# Fitting a minibinder to a KH-like RNA-binding domain

How can one small protein cover a surface that is greasy in one place and charged right beside it? That was the problem posed by this site on a KH-like RNA-binding domain-containing protein from Lagomorpha, where aromatic rings and aliphatic side chains lay among acids and arginines. The structures and binding effects we will follow all came from computational prediction, and none was measured.

The target sequence: AMAMSTLSQQPWWMVPENFDTPMVVYLEEEQEEQIFGHNDAHLRCIEVHSQTLIQLESWFTARGQTRVTIVGPPRARQWLMDMICSVGSPDSCIRTRGRKMLQRVQSRPLTEDDLAVPCRVRPDTSC

The starting binder, 88 residues long: MRIIRSVRGEDYSLYVVEDDNGDVFVVRVTFRDDDNALVLINKFDPNGVKETFEFTYDKKTQQLTDVEGVDQGEVNALLAVIRFILSQ

A model of the two together, with the target as the first chain:
Amino acid sequence: AMAMSTLSQQPWWMVPENFDTPMVVYLEEEQEEQIFGHNDAHLRCIEVHSQTLIQLESWFTARGQTRVTIVGPPRARQWLMDMICSVGSPDSCIRTRGRKMLQRVQSRPLTEDDLAVPCRVRPDTSC
Amino acid sequence: MRIIRSVRGEDYSLYVVEDDNGDVFVVRVTFRDDDNALVLINKFDPNGVKETFEFTYDKKTQQLTDVEGVDQGEVNALLAVIRFILSQ
Repeated sequence: AMAMSTLSQQPWWMVPENFDTPMVVYLEEEQEEQIFGHNDAHLRCIEVHSQTLIQLESWFTARGQTRVTIVGPPRARQWLMDMICSVGSPDSCIRTRGRKMLQRVQSRPLTEDDLAVPCRVRPDTSC
Repeated sequence: MRIIRSVRGEDYSLYVVEDDNGDVFVVRVTFRDDDNALVLINKFDPNGVKETFEFTYDKKTQQLTDVEGVDQGEVNALLAVIRFILSQ
């Protein structure tokens, strides 16, 4: 078994496929501060703990929204998108779940168990 | 220097470039208008240390603006990456 897989695994940023399907969301200034902290102070922590890159383009729209682009391993990208959409949800139960996800990724690295949790939102209901 | 990946979105292009030193540059070029593009660069060294740069690229002069606080040698190196990307 070891002889078949003796090569070191590449860092996630060196795997070309991790860049194929960027996920994009637009955030108001208040939402950006809620998720990434004042002056995006928590951005790097979230990136490191999720093994992703999160690109922010401030004042992207005329209304002052920030365009957020997420690249990284597929499950991590989806997890972060679910978290972001949940934090901004009008539904208080979904919003509470989103805030717990935010606290979780800020506290320590996501594990495979964290990433294996299936999405509770059914396909015919959007974030 | 080689392009590992190129992805085109609606109003931007994303490029992943590896240089001969093993540094990886994730370069986002957002097309604002005919004369200018917003360029967001995230540089990963081989150990995963990340630096972030945000510039405006002037298409007429082929120069970067908004380079305050960035060492000129680094600006020149990043401009070389951008010009490599745009020459493809």

The binder presented a sheet of strands to the target. Its Val16, Val24, Val26 and Phe44 met a nonpolar region around the target's Trp13, Phe19 and Leu53, while its Asp11, Arg28 and Thr30 faced a polar region around the target's Gln55, Glu57 and Arg67. Each variant was built on the best design so far, which we will call the current lead.

## Tyr12→Phe

We began in a binder loop, where Tyr12 only grazed the target's Pro22, Val24 and Arg67. The mutation removed its hydroxyl and kept the ring.

Predicted binding was essentially unchanged, so the starting design remained the current lead. Phe12 settled against target Arg67, and binder Val7 reached target Asp20, but apparently neither these contacts nor the hydroxyl counted for much here.

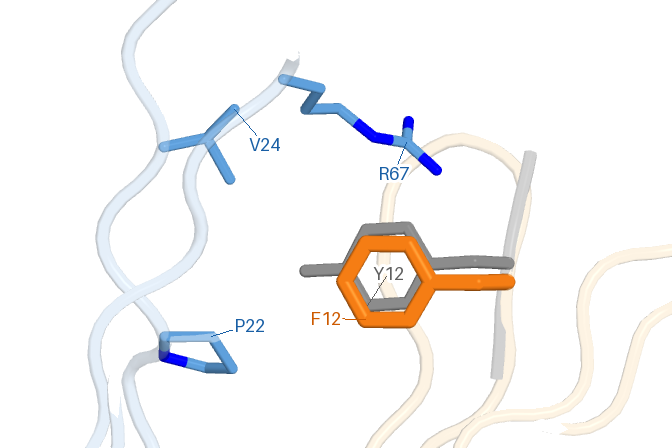
Tyr12→Phe, with the old side chain in gray, the new one in orange, and target Pro22, Val24 and Arg67 in blue. Throughout, dashed lines are the polar contacts of just the one model drawn; only those that persist from model to model count as bonds in the text.

## Lys50→Ile

Binder Lys50 had mixed surroundings. It formed a salt bridge with target Glu47 and lay against target Leu53 and Arg44, close to that arginine's positive charge. Isoleucine would remove attraction and repulsion together.

The mutation was predicted to weaken binding and was dropped. Ile50 hardly reached Arg44, and binder Val7 lost its contact with target Pro22. The lysine's salt bridge and long reach probably outweighed the cost of a like-charged neighbor.

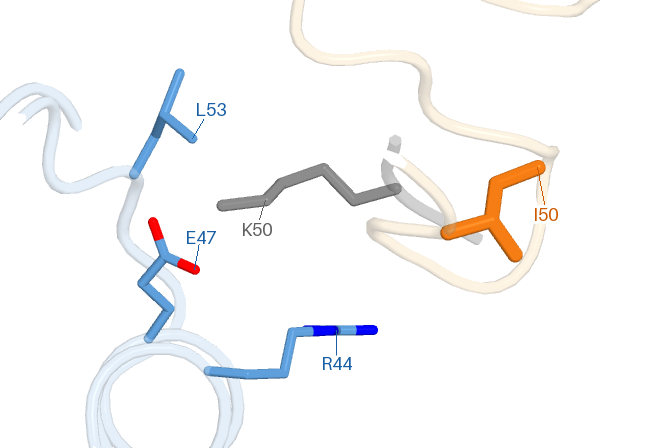
Lys50→Ile beside target Arg44, Glu47 and Leu53.

## Leu14→Phe

On the binder's second strand, Leu14 brushed the target's Phe19, Pro22, Gln55 and Val71. What would a larger, aromatic side chain do?

It weakened predicted binding, and leucine stayed. Phe14 did press against Phe19 and Val71, so the contacts alone did not explain the loss. Perhaps the rigid ring fitted only with strain.

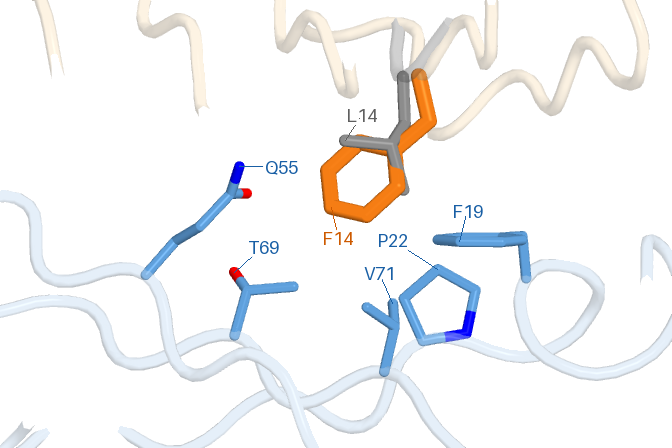
Leu14→Phe among target Phe19, Pro22, Gln55, Thr69 and Val71.

## Glu54→Arg

Glu54, on the binder's fifth strand, had no lasting contact with the target. Arginine reversed its charge and lengthened it.

This variant was predicted to strengthen binding and became the current lead. Arg54 donated a hydrogen bond to the backbone of target Leu56, which plausibly explained the gain. Replacing an acid in the neighborhood of target Glu57 may also have helped.

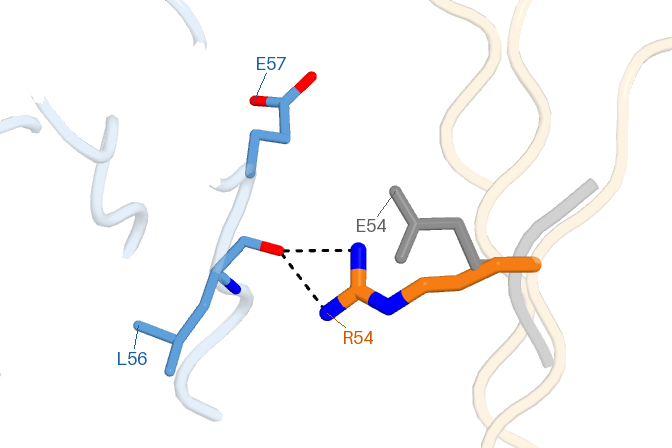
Glu54→Arg with target Leu56 and Glu57.

## Arg5→Met/Glu18→Gln/Arg28→Val/Phe44→Leu

Four binder residues changed together. Arg5 had rested on target Pro16 and paired with target Glu17 and Asp20, while Glu18 skimmed target Met14. Arg28 had hydrogen-bonded to target Gln55 and Thr69 and formed a salt bridge with Glu57, near the target's own Arg67. Phe44 had covered target Trp12, Trp13 and Leu53.

Predicted binding weakened sharply, and none of the four was kept. Met5 lay against Pro16, Phe19 and Asp20 without the salt bridges, Gln18 still skimmed Met14, Val28 scarcely reached the polar patch, and Leu44 missed Trp12. Binder Asn42 also lost its hydrogen bond to Gln55, although binder Thr30 gained one to Arg67. The net loss of polar pairing was a likely cause, but no single mutation could be blamed.

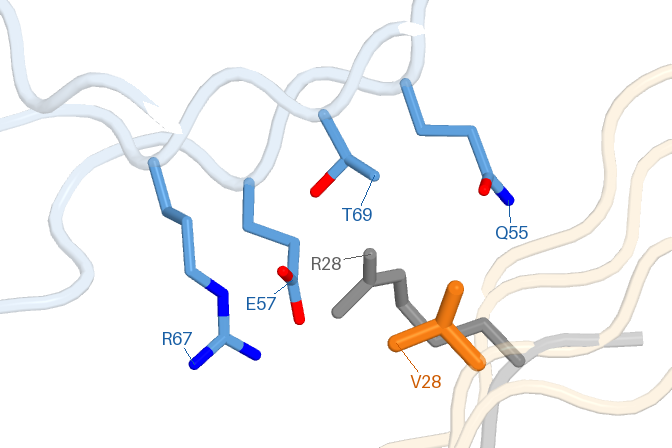
Arg28→Val facing target Gln55, Glu57, Arg67 and Thr69.

## Val7→Phe

On the binder's first strand, Val7 sat against target Pro22. It was replaced with phenylalanine, a much broader nonpolar side chain.

Weaker binding was predicted, so valine remained. Phe7 touched the same proline and found no new partner, while binder Tyr12 came to rest on target Arg67. The extra bulk presumably suited this spot less well than a compact side chain.

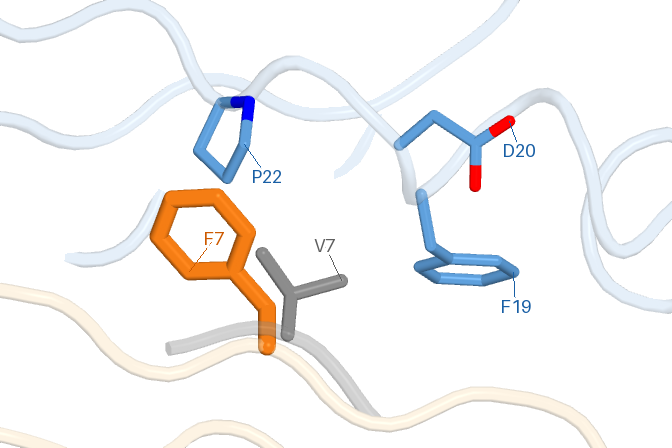
Val7→Phe near target Phe19, Asp20 and Pro22.

## Asp11→Glu

Binder Asp11 reached from its loop to form a salt bridge with target Arg67. Glutamate kept the charge and added one methylene group.

That mutation was predicted to weaken binding greatly and was discarded. Glu11 still paired with Arg67, so the contacts left the size of the effect unexplained. One possibility was that the loop depended on aspartate's shorter geometry.

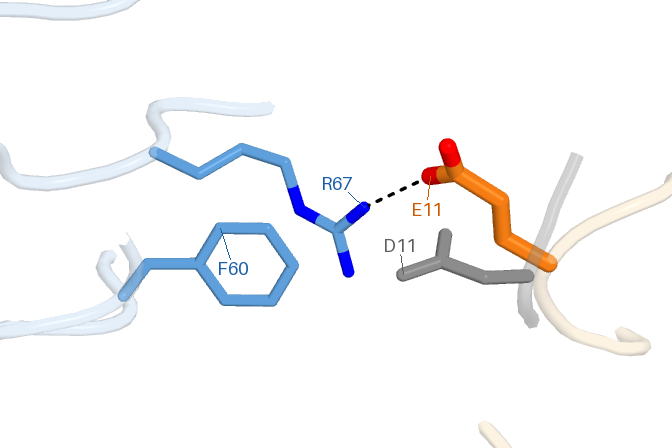
Asp11→Glu with target Phe60 and Arg67.

## Asp11→Glu/Tyr12→Phe/Arg32→Lys/Asn42→Asp

Here both loop mutations returned with two others. In the current lead, Asp11 paired with target Arg67, Tyr12 grazed target Pro22 and Arg67, and Arg32 leaned on target Phe60. Binder Asn42 touched target Leu53 and hydrogen-bonded to target Gln55.

The combination was predicted to weaken binding severely, and it was set aside. The binder could not be placed reliably on the target, leaving no new contacts to interpret. Asp11→Glu was a reasonable suspect, given its effect alone, though the others may have contributed.

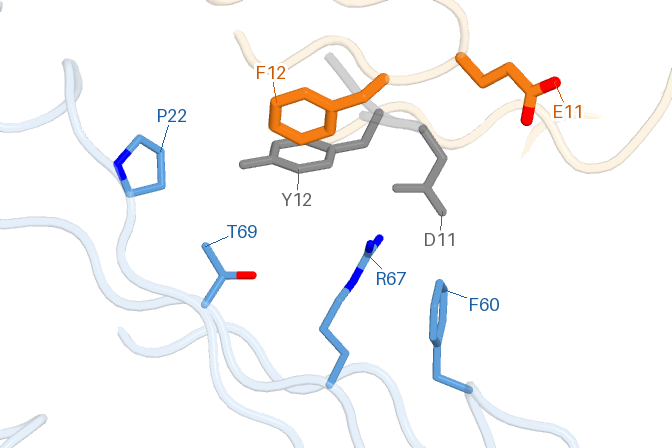
Tyr12→Phe and Asp11→Glu, with the variant laid onto the earlier design's pose, near target Pro22, Phe60, Arg67 and Thr69.

## Asp11→Ile

This time binder Asp11, the salt-bridge partner of target Arg67, became a branched hydrocarbon.

The predicted weakening was again large, and aspartate stayed. Ile11 made no persistent target contact. Binder Leu14 gained contact with target Phe19, but binder Val7 left target Pro22, and target Glu57 lost its packing with binder Arg28 and its hydrogen bond with binder Thr30. Together with the glutamate result, this suggested that position 11 needed both the charge and the shape of aspartate.

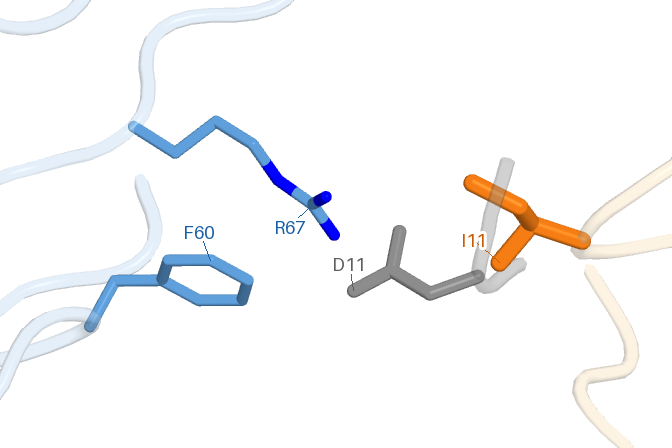
Asp11→Ile with target Phe60 and Arg67.

## Tyr12→Phe/Val16→Ala/Arg28→Asn/Asp58→Asn

Before these mutations, binder Tyr12 lightly touched target Pro22 and Arg67, binder Val16 rested on target Phe19, and binder Asp58 had no regular partner. Binder Arg28 engaged target Gln55, Glu57 and Thr69, with its charge close to Arg67.

Together the four were predicted to strengthen binding, and all entered the current lead alongside Arg54. Phe12 now nestled against target Pro22, Val24, Arg67 and Thr69, and Asn28 hydrogen-bonded to Gln55 and Arg67. Ala16 still touched Phe19, joined by binder Arg5 and Leu14, while Asn58 remained unengaged. On the other hand, binder Thr30 lost its hydrogen bond to Glu57, and binder Phe44 left target Trp12.

Recall that Tyr12→Phe alone had made little difference. A smaller, neutral residue at 28 may have eased repulsion with Arg67 and made room for the ring, but the credit belonged to the combination.

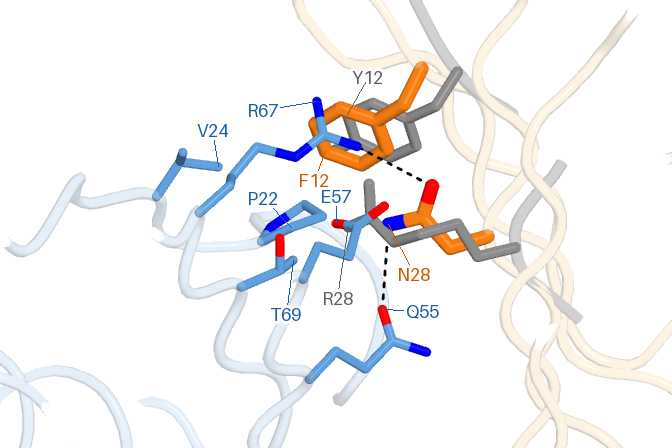
Arg28→Asn and Tyr12→Phe against target Pro22, Val24, Gln55, Glu57, Arg67 and Thr69.

## Leu38→Glu/Phe44→His/Pro46→Asn/Arg54→Met

Binder Leu38 and Pro46 had only glancing contacts, with target Phe60 and Trp13 respectively. Binder Phe44 lay on target Trp13 and Leu53, and binder Arg54 bonded to the backbone of target Leu56.

Replacing all four weakened predicted binding drastically, so the current lead stood. Glu38 and Asn46 held no stable contacts, His44 kept Trp13 but lost Leu53, and Met54 merely brushed Leu56. Binder Lys50 also drew away from target Arg44. Losing the backbone hydrogen bond and some nonpolar cover probably mattered, though their shares could not be separated.

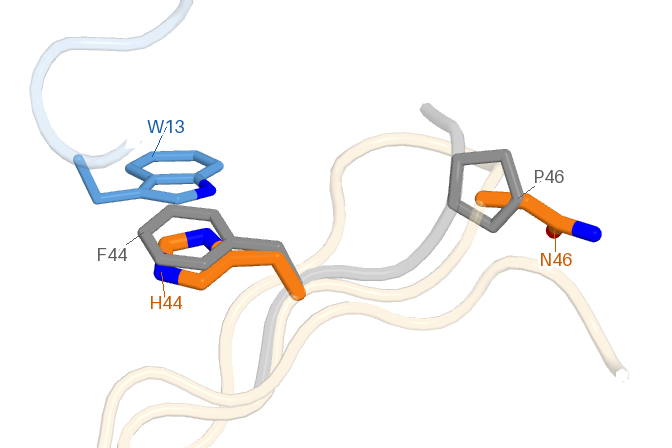
Phe44→His and Pro46→Asn near target Trp13, with the old binder laid onto the new pose.

## Val26→Gly

Val26, on the binder's third strand, touched both Phe19 and Leu53 of the target. Glycine removed its side chain entirely.

The prediction was much weaker binding, and valine was retained. Gly26 made only faint contact with target Gln55. Binder Leu14 shifted from target Phe19 and Val71 to Pro22, and binder Leu40 lost target Glu57. The mutation probably left a hollow in the nonpolar interface, and glycine's flexibility may also have loosened the strand.

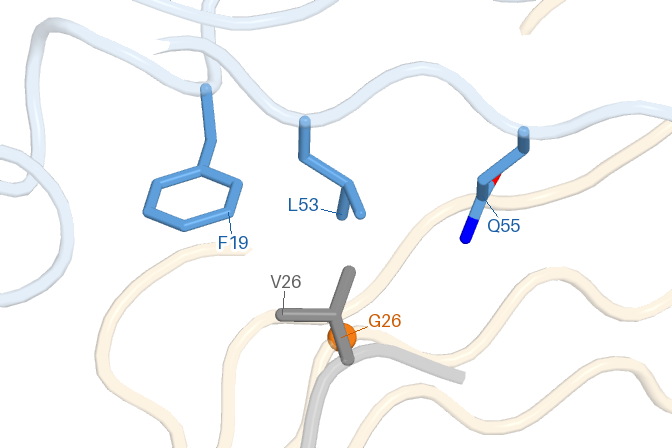
Val26→Gly opposite target Phe19, Leu53 and Gln55.

## Phe44→Trp

Binder Phe44, resting on target Trp13 and Leu53, was now changed on its own to a larger aromatic residue.

Tryptophan was predicted to weaken binding and was not adopted. It kept both partners and added target Trp12, so the contacts offered no explanation. As at position 14, touching more of the target did not ensure a better fit.

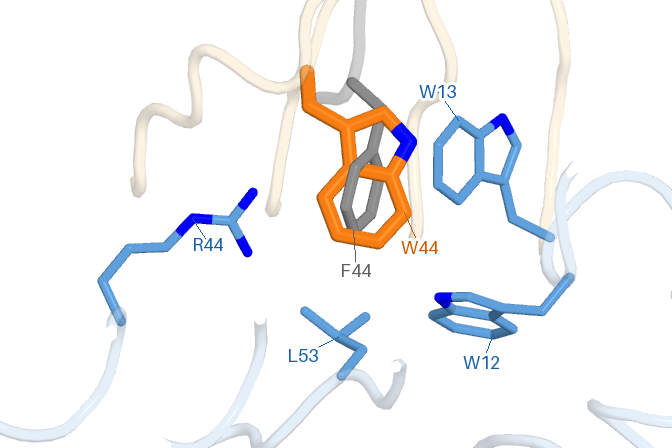
Phe44→Trp among target Trp12, Trp13, Arg44 and Leu53.

## Gly48→Trp

Binder Gly48 used its backbone to hydrogen-bond with target Arg44. Here the smallest residue became the largest.

Predicted binding hardly moved, and the current lead kept its glycine. Trp48 preserved the hydrogen bond and reached target Trp12 and Trp13, while binder Lys50 bonded to the backbone of target Ile54. However, binder Val24 lost Trp13, and binder Leu14 traded target Phe19 and Val71 for Pro22. The gains and losses may have cancelled.

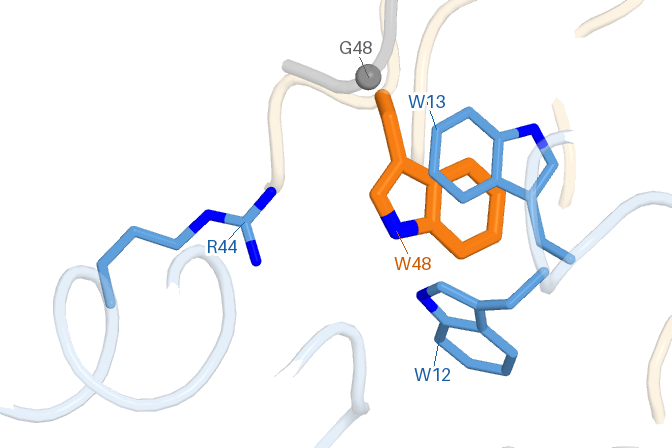
Gly48→Trp beside target Trp12, Trp13 and Arg44.

## Arg32→Phe

In the current lead, Arg32 hydrogen-bonded to the backbone of target Phe60. The mutation put an aromatic ring in its place.

No appreciable change in binding was predicted, so arginine stayed. Phe32 found no steady partner, and binder Leu14 lost target Val71, but binder Arg54 gained a salt bridge with target Glu57. Either the original hydrogen bond was worth little, or the new pairing may have compensated.

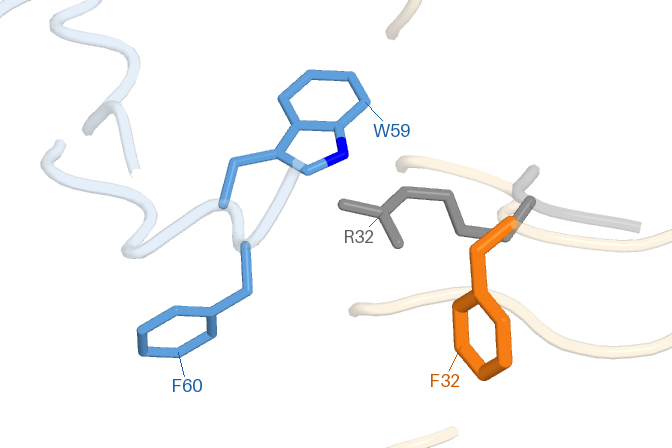
Arg32→Phe near target Trp59 and Phe60.

## Thr30→Phe

On the same strand, binder Thr30 touched target Phe60 and hydrogen-bonded to target Arg67. Phenylalanine offered more nonpolar surface and no hydroxyl.

This exchange was predicted to weaken binding and was left behind. Phe30 lay against Phe60 and Arg67 without the hydrogen bond. Binder Asn28 and Arg54 gained polar contacts with target Thr69 and Glu57 respectively, while binder Leu40 lost Glu57. A small polar residue seemed the better neighbor for Arg67.

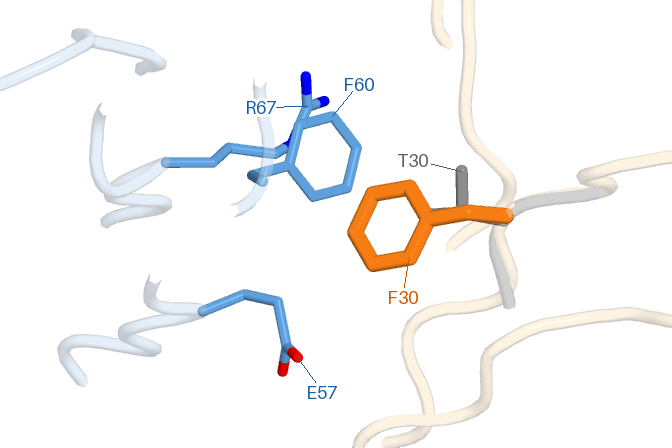
Thr30→Phe with target Glu57, Phe60 and Arg67.

## Tyr12→Phe/Val16→Ala/Arg28→Asn/Glu54→Arg/Asp58→Asn

The best design overall carried these five mutations. It was predicted to bind far more strongly than the start, and its interface was modelled with confidence.

Its sequence: MRIIRSVRGEDFSLYAVEDDNGDVFVVNVTFRDDDNALVLINKFDPNGVKETFRFTYNKKTQQLTDVEGVDQGEVNALLAVIRFILSQ

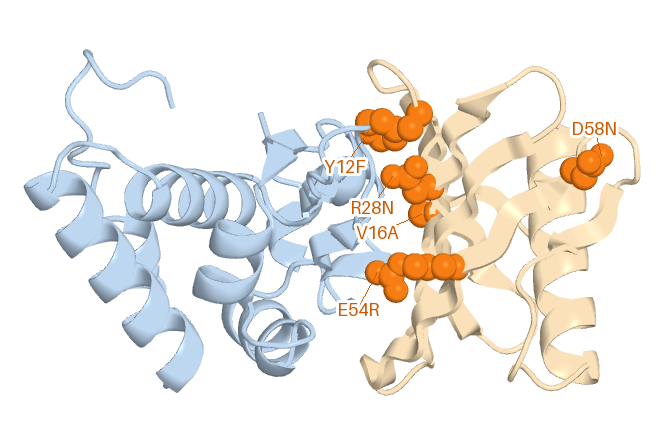
The whole final complex, with the target in pale blue, the binder in pale orange, and side chains that differ from the start as orange spheres.

So what did this target want from a binder? Over the target's Trp13, Phe19, Pro22 and Leu53, the predictions favored nonpolar side chains of matched size: binder Val7, Leu14, Val26 and Phe44. Enlarging 7, 14 or 44 weakened predicted binding, and stripping the side chain from 26 weakened it greatly.

Around target Arg67, they favored short polar partners, especially binder Asp11, along with Thr30. Neutral Asn28 and aromatic Phe12 were favored as part of a set with Ala16 and Asn58. On the binder's fifth strand they favored long, positive side chains, with Lys50 reaching target Glu47 and Arg54 reaching the backbone of target Leu56.

The predictions argued against lengthening or neutralizing the acid at binder position 11, trading the polar side chains at 30 or 50 for hydrocarbons, and adding a larger ring simply because it could touch more of the target.